Target, the HTH-type transcriptional repressor KstR2 C-terminal domain-containing protein of Aurantiacibacter atlanticus: MADIDAALEGKTTPLGRLRALVHAHIHLVNGDRRHIHRVWTVEWLKLSESARARLEMRSAEYRDIIQDTMRLLFDNEYIFAEPDLSGHLLMPALNWTRTWIHSPPDKCDRELVDSICAAFLNLPVDEFRKRLNSVEGCASDVTP

Starting minibinder, 65 residues: SLIRKAFLMVAIMQVAKMISEARAAGDPEKARKLKRAGLDYLERYAKANGIDASEQIEAIRERFS

Modelled complex:
């Protein structure tokens, strides 16, 4: 959770928040933090009640971040599906990247993140980047 | 593109799963709304990206008719 909060810090636009969310999630499922998912699924029953309550609260916070981001996208007409549906379509697709990402996420980088964002928004990658730049005032990275 | 085809196939499976879960939970109105909104999304996405997913989309429509 702290990593996602840091990634979203200063991101006020719908597209900027989407990109930050996608980036953070890909690192979660494919990076150094992937063992945290194992705690949620395998070792959960071994936790104390207070530890389980904290884990559940952090999961709810993450779900709220996803929902808020989808709401921003929907309200600004970047997506046409209701936020609840949109979030449930995005997250499994991001989890699916575990099956085919073979490079560390830091090296898979912005090209992959931009491609996934564009695919989710049903936009060409260059159009996604153009719109993102127009709301944030500069390109973040244009090289693979 | 390969990413877009994969995204659509995952989305198809997820829509079917969501409808099935709503039915299992005894909420047929939610299931009907998910079917309508989900199929609309899948059809628009496939069309916009030139992906032929008509068989998969029709299978959802028939399975949850």
């Amino acid at each position: 959770m702290a990593d996602i909060d840091a990634a979203l810090e200063g991101k006020t636009t719908p597209l900027g928040r989407l990109r930050a969310l996608v980036h953070a999630h890909i690192h979660l499922v494919n990076g150094d933090r992937r063992h945290i998912h194992r705690v949620w699924t395998v070792e959960w029953l071994k936790l104390s009640e207070s530890a389980r309550a904290r884990l559940e609260m952090r999961s709810a916070e993450y779900r709220d971040i996803i929902q808020d981001t989808m709401r921003l996208l929907f309200d600004n007409e970047y997506i046409f599906a209701e936020p609840d549906l949109s979030g449930h379509l995005l997250m499994p697709a991001l989890n699916w990247t575990r099956t085919w990402i073979h490079s560390p996420p830091d090296k898979c980088d912005r090209e992959l993140v931009d491609s996934i964002c564009a695919a989710f928004l049903n936009l060409p990658v260059d159009e996604f980047r153009k719109r993102l730049n127009s709301v944030e005032g500069c390109a973040s990275d244009v090289t693979p | 593109s390969l990413i877009r085809k994969a995204f659509l196939m995952v989305a198809i499976m997820q829509v079917a799963k969501m409808i099935s879960e709503a039915r299992a939970a005894g909420d047929p109105e939610k299931a009907r709304k998910l079917k309508r909104a989900g199929l609309d999304y899948l059809e628009r996405y496939a069309k916009a990206n030139g992906i032929d997913a008509s068989e998969q989309i029709e299978a959802i429509r028939e399975r949850f008719s």

The target site combined a largely hydrophobic helical surface, including L85, H88, L89, P92, A93, W96, W100, A119 and F120, with loops at F80–A81 and N122–P124. Residues numbered 80 and above are the target's throughout. Lower numbers are the binder's, with positions 2–18 in its first helix and 34–49 in its second. Each design was made from the best so far, called the parent. All structures and binding effects were computed, and none was tested experimentally.

The first replacement was L2F, at a leucine with no steady target contact. The binder's predicted grip tightened, and L2F was kept. F2 lay against W96 and W100, probably because its larger aromatic side chain could reach tryptophan surface that leucine had left uncovered.

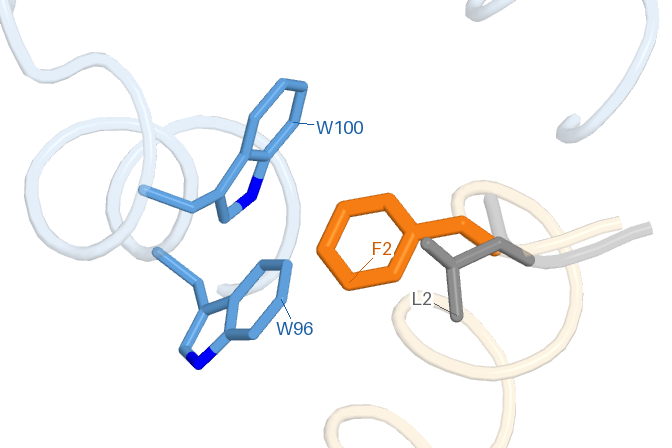
L2F beside target W96 and W100, with the old side chain gray, the new one orange and target residues blue. Only one of the repeated predictions is pictured each time, with dashes for its possible hydrogen bonds; a bond that most other predictions lack is treated as absent in the text.

R4H+Y41F changed an arginine that touched A119 and hydrogen-bonded to the L123 backbone, and a tyrosine resting on F80, A81 and L89. Predicted affinity was lower than the parent's. H4 retained the arginine's contacts and I3 gained S115, but F41 lost A81. Either the lost charge or the missing hydroxyl could have been responsible.

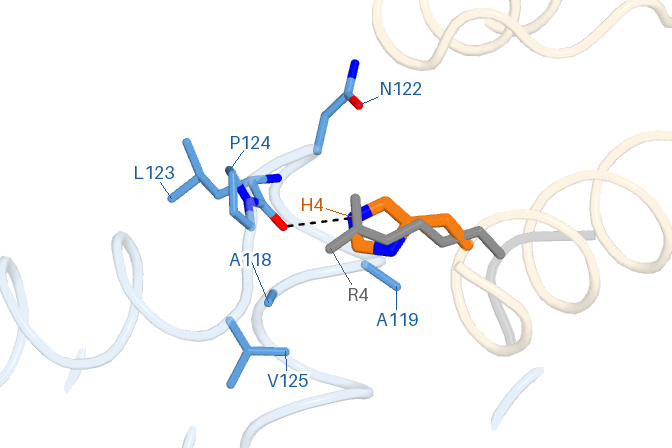
R4H near target A119, N122 and L123.

Q14H replaced a glutamine lying against L89 and P92. Modeled association was disfavored relative to the parent. H14 touched only P92, suggesting that a rigid ring followed this surface less well than a flexible amide side chain.

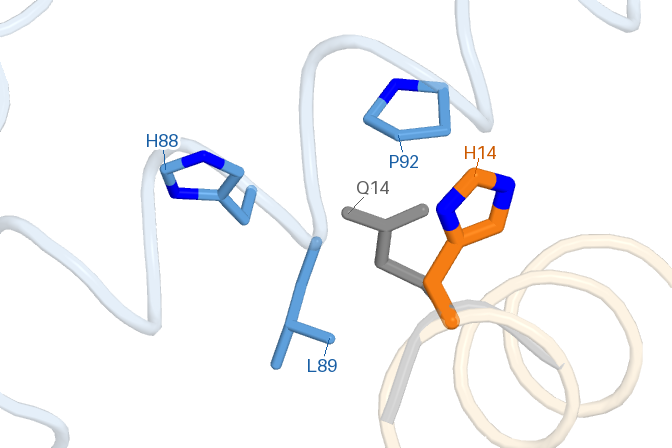
Q14H with target H88, L89 and P92.

A6Q+A48K replaced two alanines, the first touching W96 and the second grazing N122. The complex was predicted to be tighter, and both replacements were carried forward. Q6 hydrogen-bonded to W96 and leaned on W100, which I3 now also touched. K48 lay along N122 and hydrogen-bonded to its backbone. Both longer side chains apparently reached polar partners unavailable to alanine, though their contributions could not be separated.

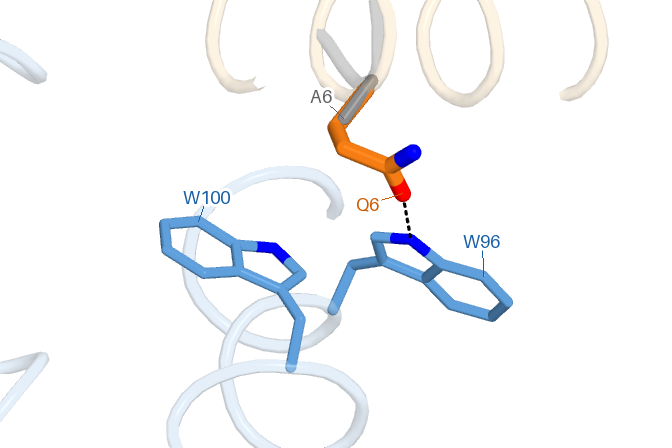
A6Q beside target W96 and W100.

In A11I+Q14W, the old alanine had brushed L89, while the glutamine had met H88, L89 and P92 in this parent. Computed binding was far worse. I11 remained marginal and W14 kept only P92, although Y41 gained A81 and a hydrogen bond to the F120 backbone. Tryptophan may have been too bulky here, but a cost from isoleucine was not excluded.

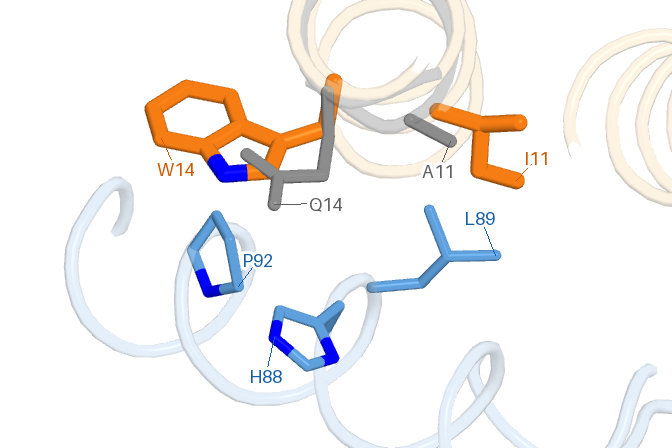
A11I+Q14W facing target H88, L89 and P92.

Y45H replaced a tyrosine that contacted A119 and N122 and hydrogen-bonded to the A119 backbone. The design underperformed the parent by a wide predicted margin. H45 kept the hydrogen bond and N122 but no longer nestled against A119. Y41 and R44 both left F80 while gaining hydrogen bonds elsewhere. The smaller ring seemingly changed how the second helix was seated.

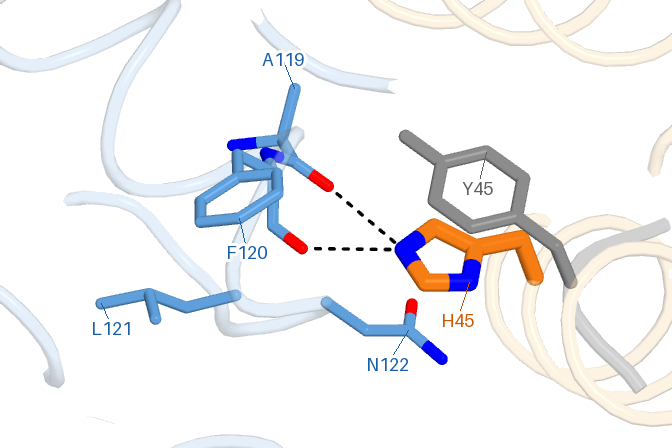
Y45H near target A119, F120 and N122.

V10S altered a valine set among P92, A93 and W96. The modeled grip loosened. S10 still touched A93 and W96 and added a hydrogen bond to the A93 backbone, but lost P92. That bond probably could not repay the loss of nonpolar bulk in a hydrophobic patch.

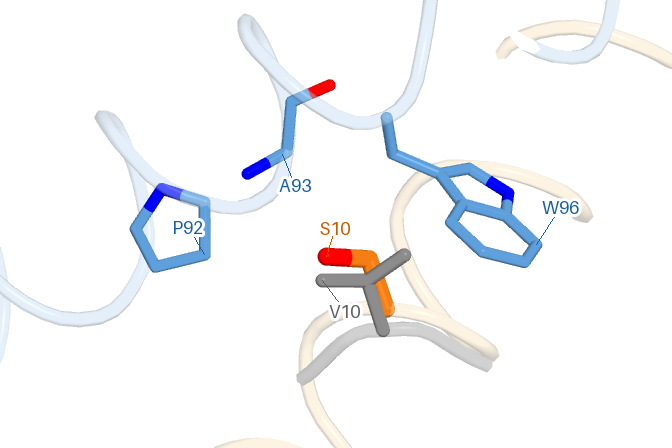
V10S among target P92, A93 and W96.

Q6I+V15L changed the glutamine that engaged W96 and W100, along with a valine at the edge of L89. Predicted affinity was much lower. I6 only skimmed W100, and L15 made no steady contact. Isoleucine's side chain cannot hydrogen-bond to W96, a plausible source of the loss, although the pair was not separated.

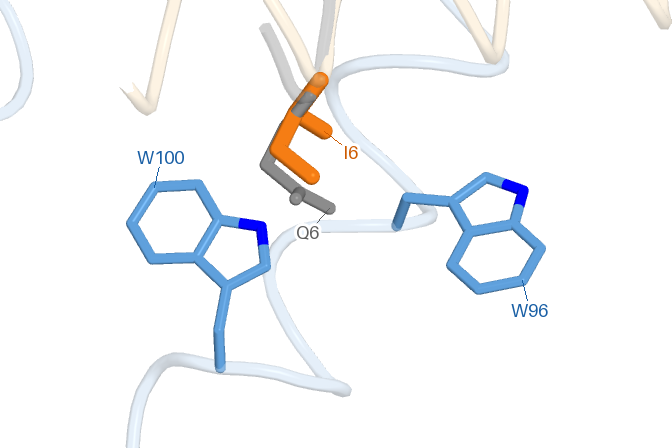
Q6I beside target W96 and W100.

I3N+M9H replaced an isoleucine touching W100 and I116 and a methionine touching W96. Association was strongly disfavored in the model. Neither new residue held a steady contact, and Q6 lost both tryptophans, while F2 picked up S115, I116 and A119. The two nonpolar side chains may together have held the start of the helix in position.

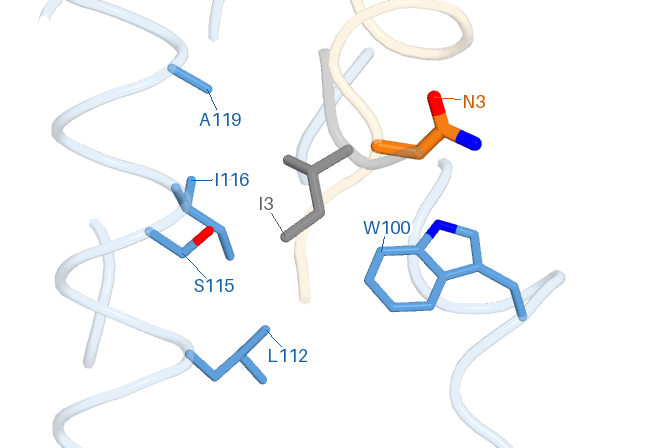
I3N near target W100, L112 and I116.

In A37S+Y41V, the alanine had grazed L85 and the tyrosine had rested on F80 and L89. The complex was predicted to be about as tight as the parent's, and the parent stayed. S37 and V41 made only glancing contacts, and R44 lost F80. However, F7 gained L90 and Q14 hydrogen-bonded to the H88 backbone, which may have offset the missing ring.

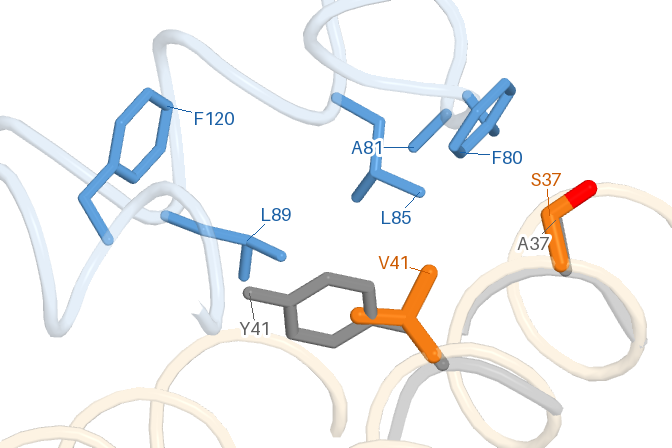
A37S+Y41V with target F80, A81, L85 and L89.

F7Y+M18Q changed a phenylalanine against L89, A93 and F120 and a methionine against L85 and H88. Computed binding was better, and this design became the parent. Y7 retained A93 and F120, and Q18 retained H88. The reduced contacts did not explain the gain. Polar groups may have suited partly exposed positions, but neither replacement could be credited alone.

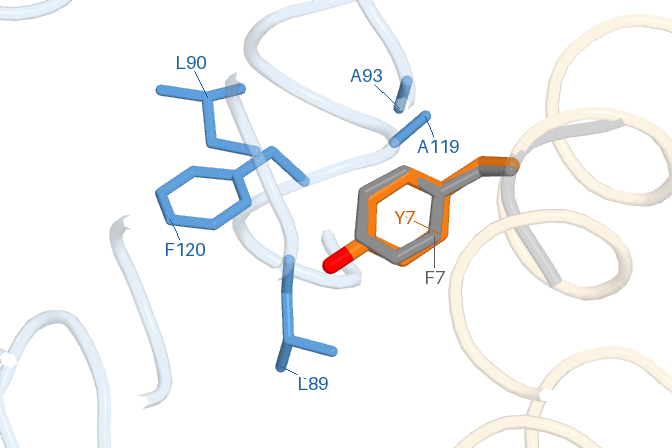
F7Y near target L89, A93 and F120.

Q14L+Y41L replaced the glutamine, now touching only P92, and the tyrosine on F80 and L89. The design fell far short of the parent in predicted binding. It could not be placed reliably on the target, so no new contacts were available to explain the loss.

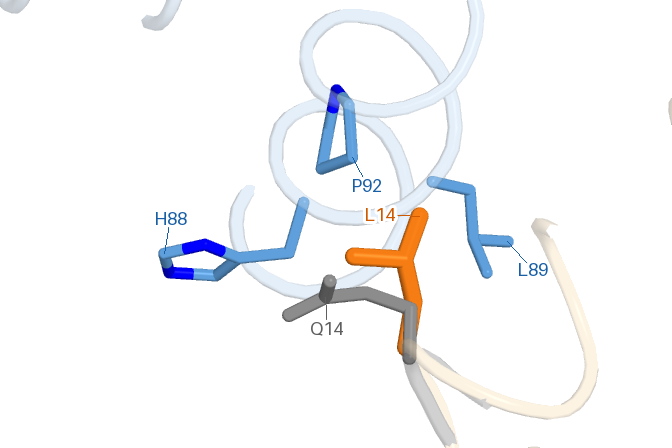
Q14L, overlaid on the parent's pose, with target H88, L89 and P92.

Q18L+G38A altered the glutamine on H88 and a glycine just within reach of L85. The predicted hold on the target weakened. Both positions kept their contacts and Q14 regained L89, so the contacts left this result unexplained. A preference for a polar residue beside H88 was one possibility.

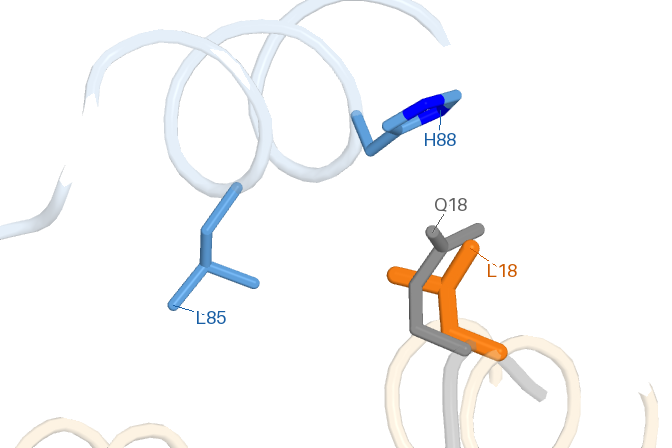
Q18L beside target L85 and H88.

R4L+Q18S changed the arginine that engaged A119 and the L123 backbone, together with the glutamine on H88. Modeled affinity was lower. L4 lacked the hydrogen bond and scarcely reached A119, and S18 had no steady partner. New contacts from I3 to S115 and Y7 to A119 apparently did not compensate for shortening two long polar side chains.

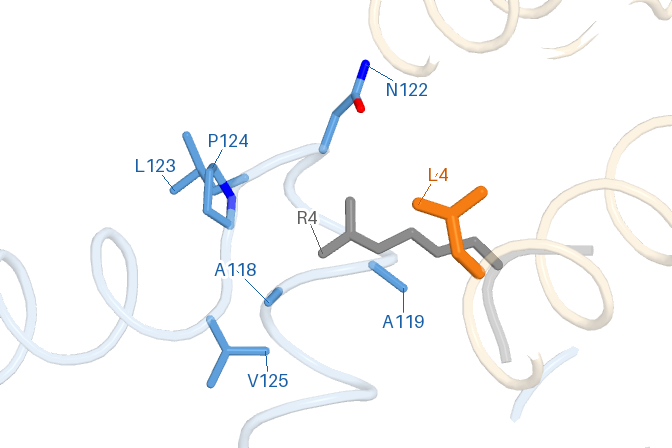
R4L near target A119, L123 and P124.

A37F replaced an alanine that had no steady contact in this parent. Predicted association was on par with the parent's, and the replacement was not kept. F37 reached A81 and L85, but covering this rim of the site seemed to bring little net benefit.

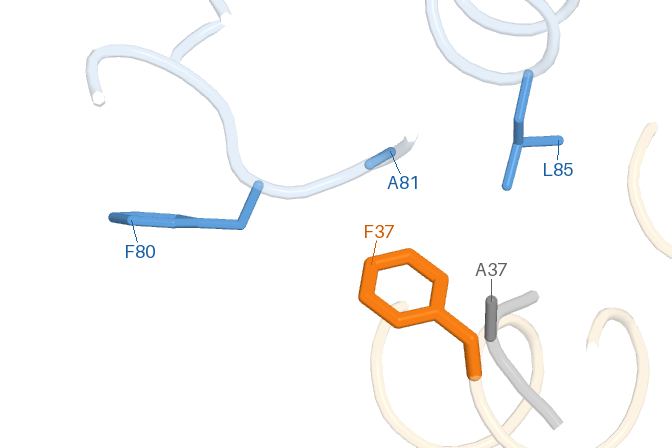
A37F with target F80, A81 and L85.

Y41M exchanged the tyrosine lying on F80 and L89. The complex was expected to be looser. M41 only brushed L89, and K48 no longer lay against N122, although L34 gained L85. Since valine had been tolerated alongside A37S, the cost of removing the ring probably depended on how the remaining interface adjusted.

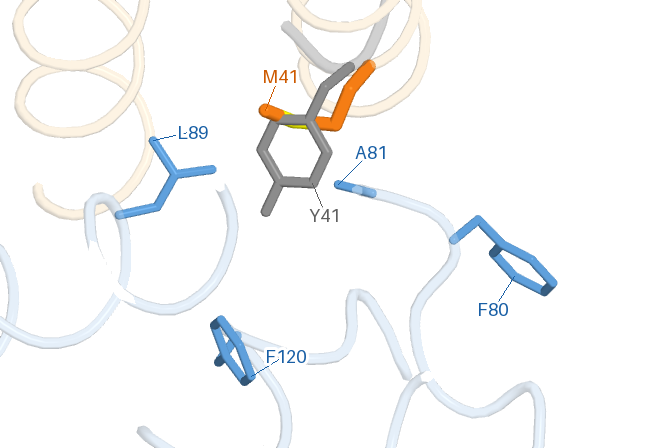
Y41M near target F80, L89 and F120.

Q14Y+K48E replaced the glutamine on P92 and the lysine that lay along N122 and bonded to its backbone. Computed binding was far worse than the parent's. Y14 still touched P92, while E48 hydrogen-bonded to N122 but lost the backbone bond and close packing. Another ring at position 14 and the charge reversal were both plausible causes.

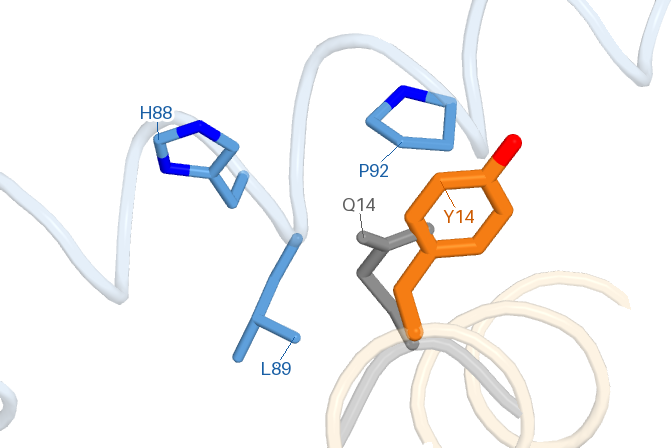
Q14Y facing target H88, L89 and P92.

Y7I+K48E changed the tyrosine on A93 and F120 and the same lysine on N122. The design was predicted to underperform the parent greatly. I7 touched A119 instead, Q6 added packing against W96, and E48 again missed the N122 backbone. Glutamate cannot donate a hydrogen bond to a backbone carbonyl as lysine can, which may have hurt both K48E designs, but the lost ring could also have mattered.

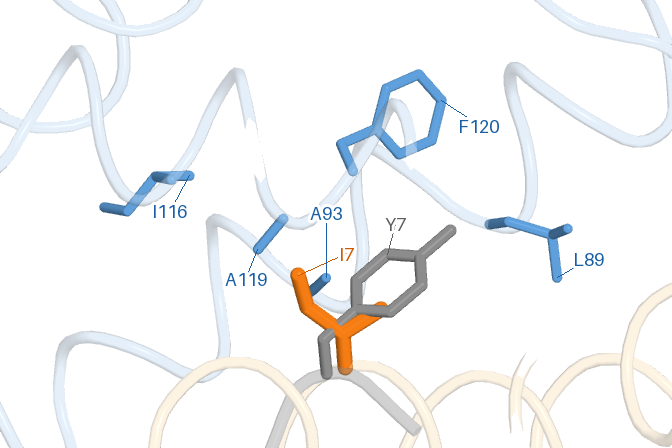
Y7I near target A93, A119 and F120.

The best design carried L2F+A6Q+F7Y+M18Q+A48K and was predicted to bind far better than the start, with a confidently modeled interface: SFIRKQYLMVAIMQVAKQISEARAAGDPEKARKLKRAGLDYLERYAKKNGIDASEQIEAIRERFS

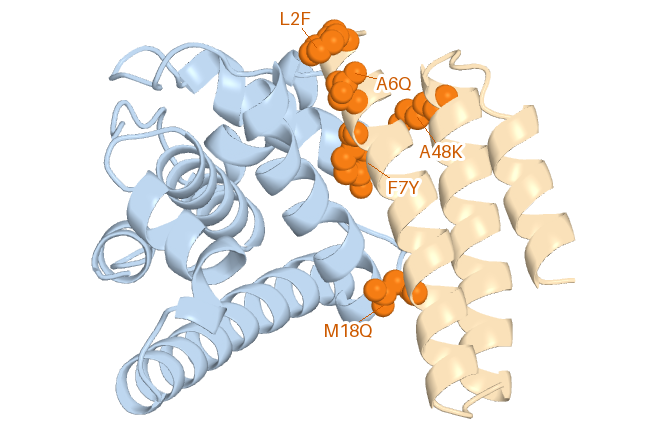
The final complex, with the target pale blue, the binder pale orange and side chains that differ from the start as orange spheres.

Overall, the predictions favored a first helix that covered target W96 and W100 with an aromatic residue at binder position 2, nonpolar residues at 3, 9 and 10, and a hydrogen-bonding glutamine at 6. They also favored a ring at 7 against A93 and F120, and glutamines at 14 and 18 beside P92 and H88. Along target A119–L123, the preferred side chains were long hydrogen-bond donors that reached the backbone, namely R4, Y45 and K48. Y41 covered F80 and L89, though one paired design did without it at no clear cost.

Single replacements argued against serine at 10, histidine at 14 or 45, and methionine at 41, while extra bulk at 37 brought no predicted gain. Paired replacements argued, less conclusively, against polar residues at 3 and 9, isoleucine at 6 or 7, large hydrophobic residues at 14, and an acid at 48.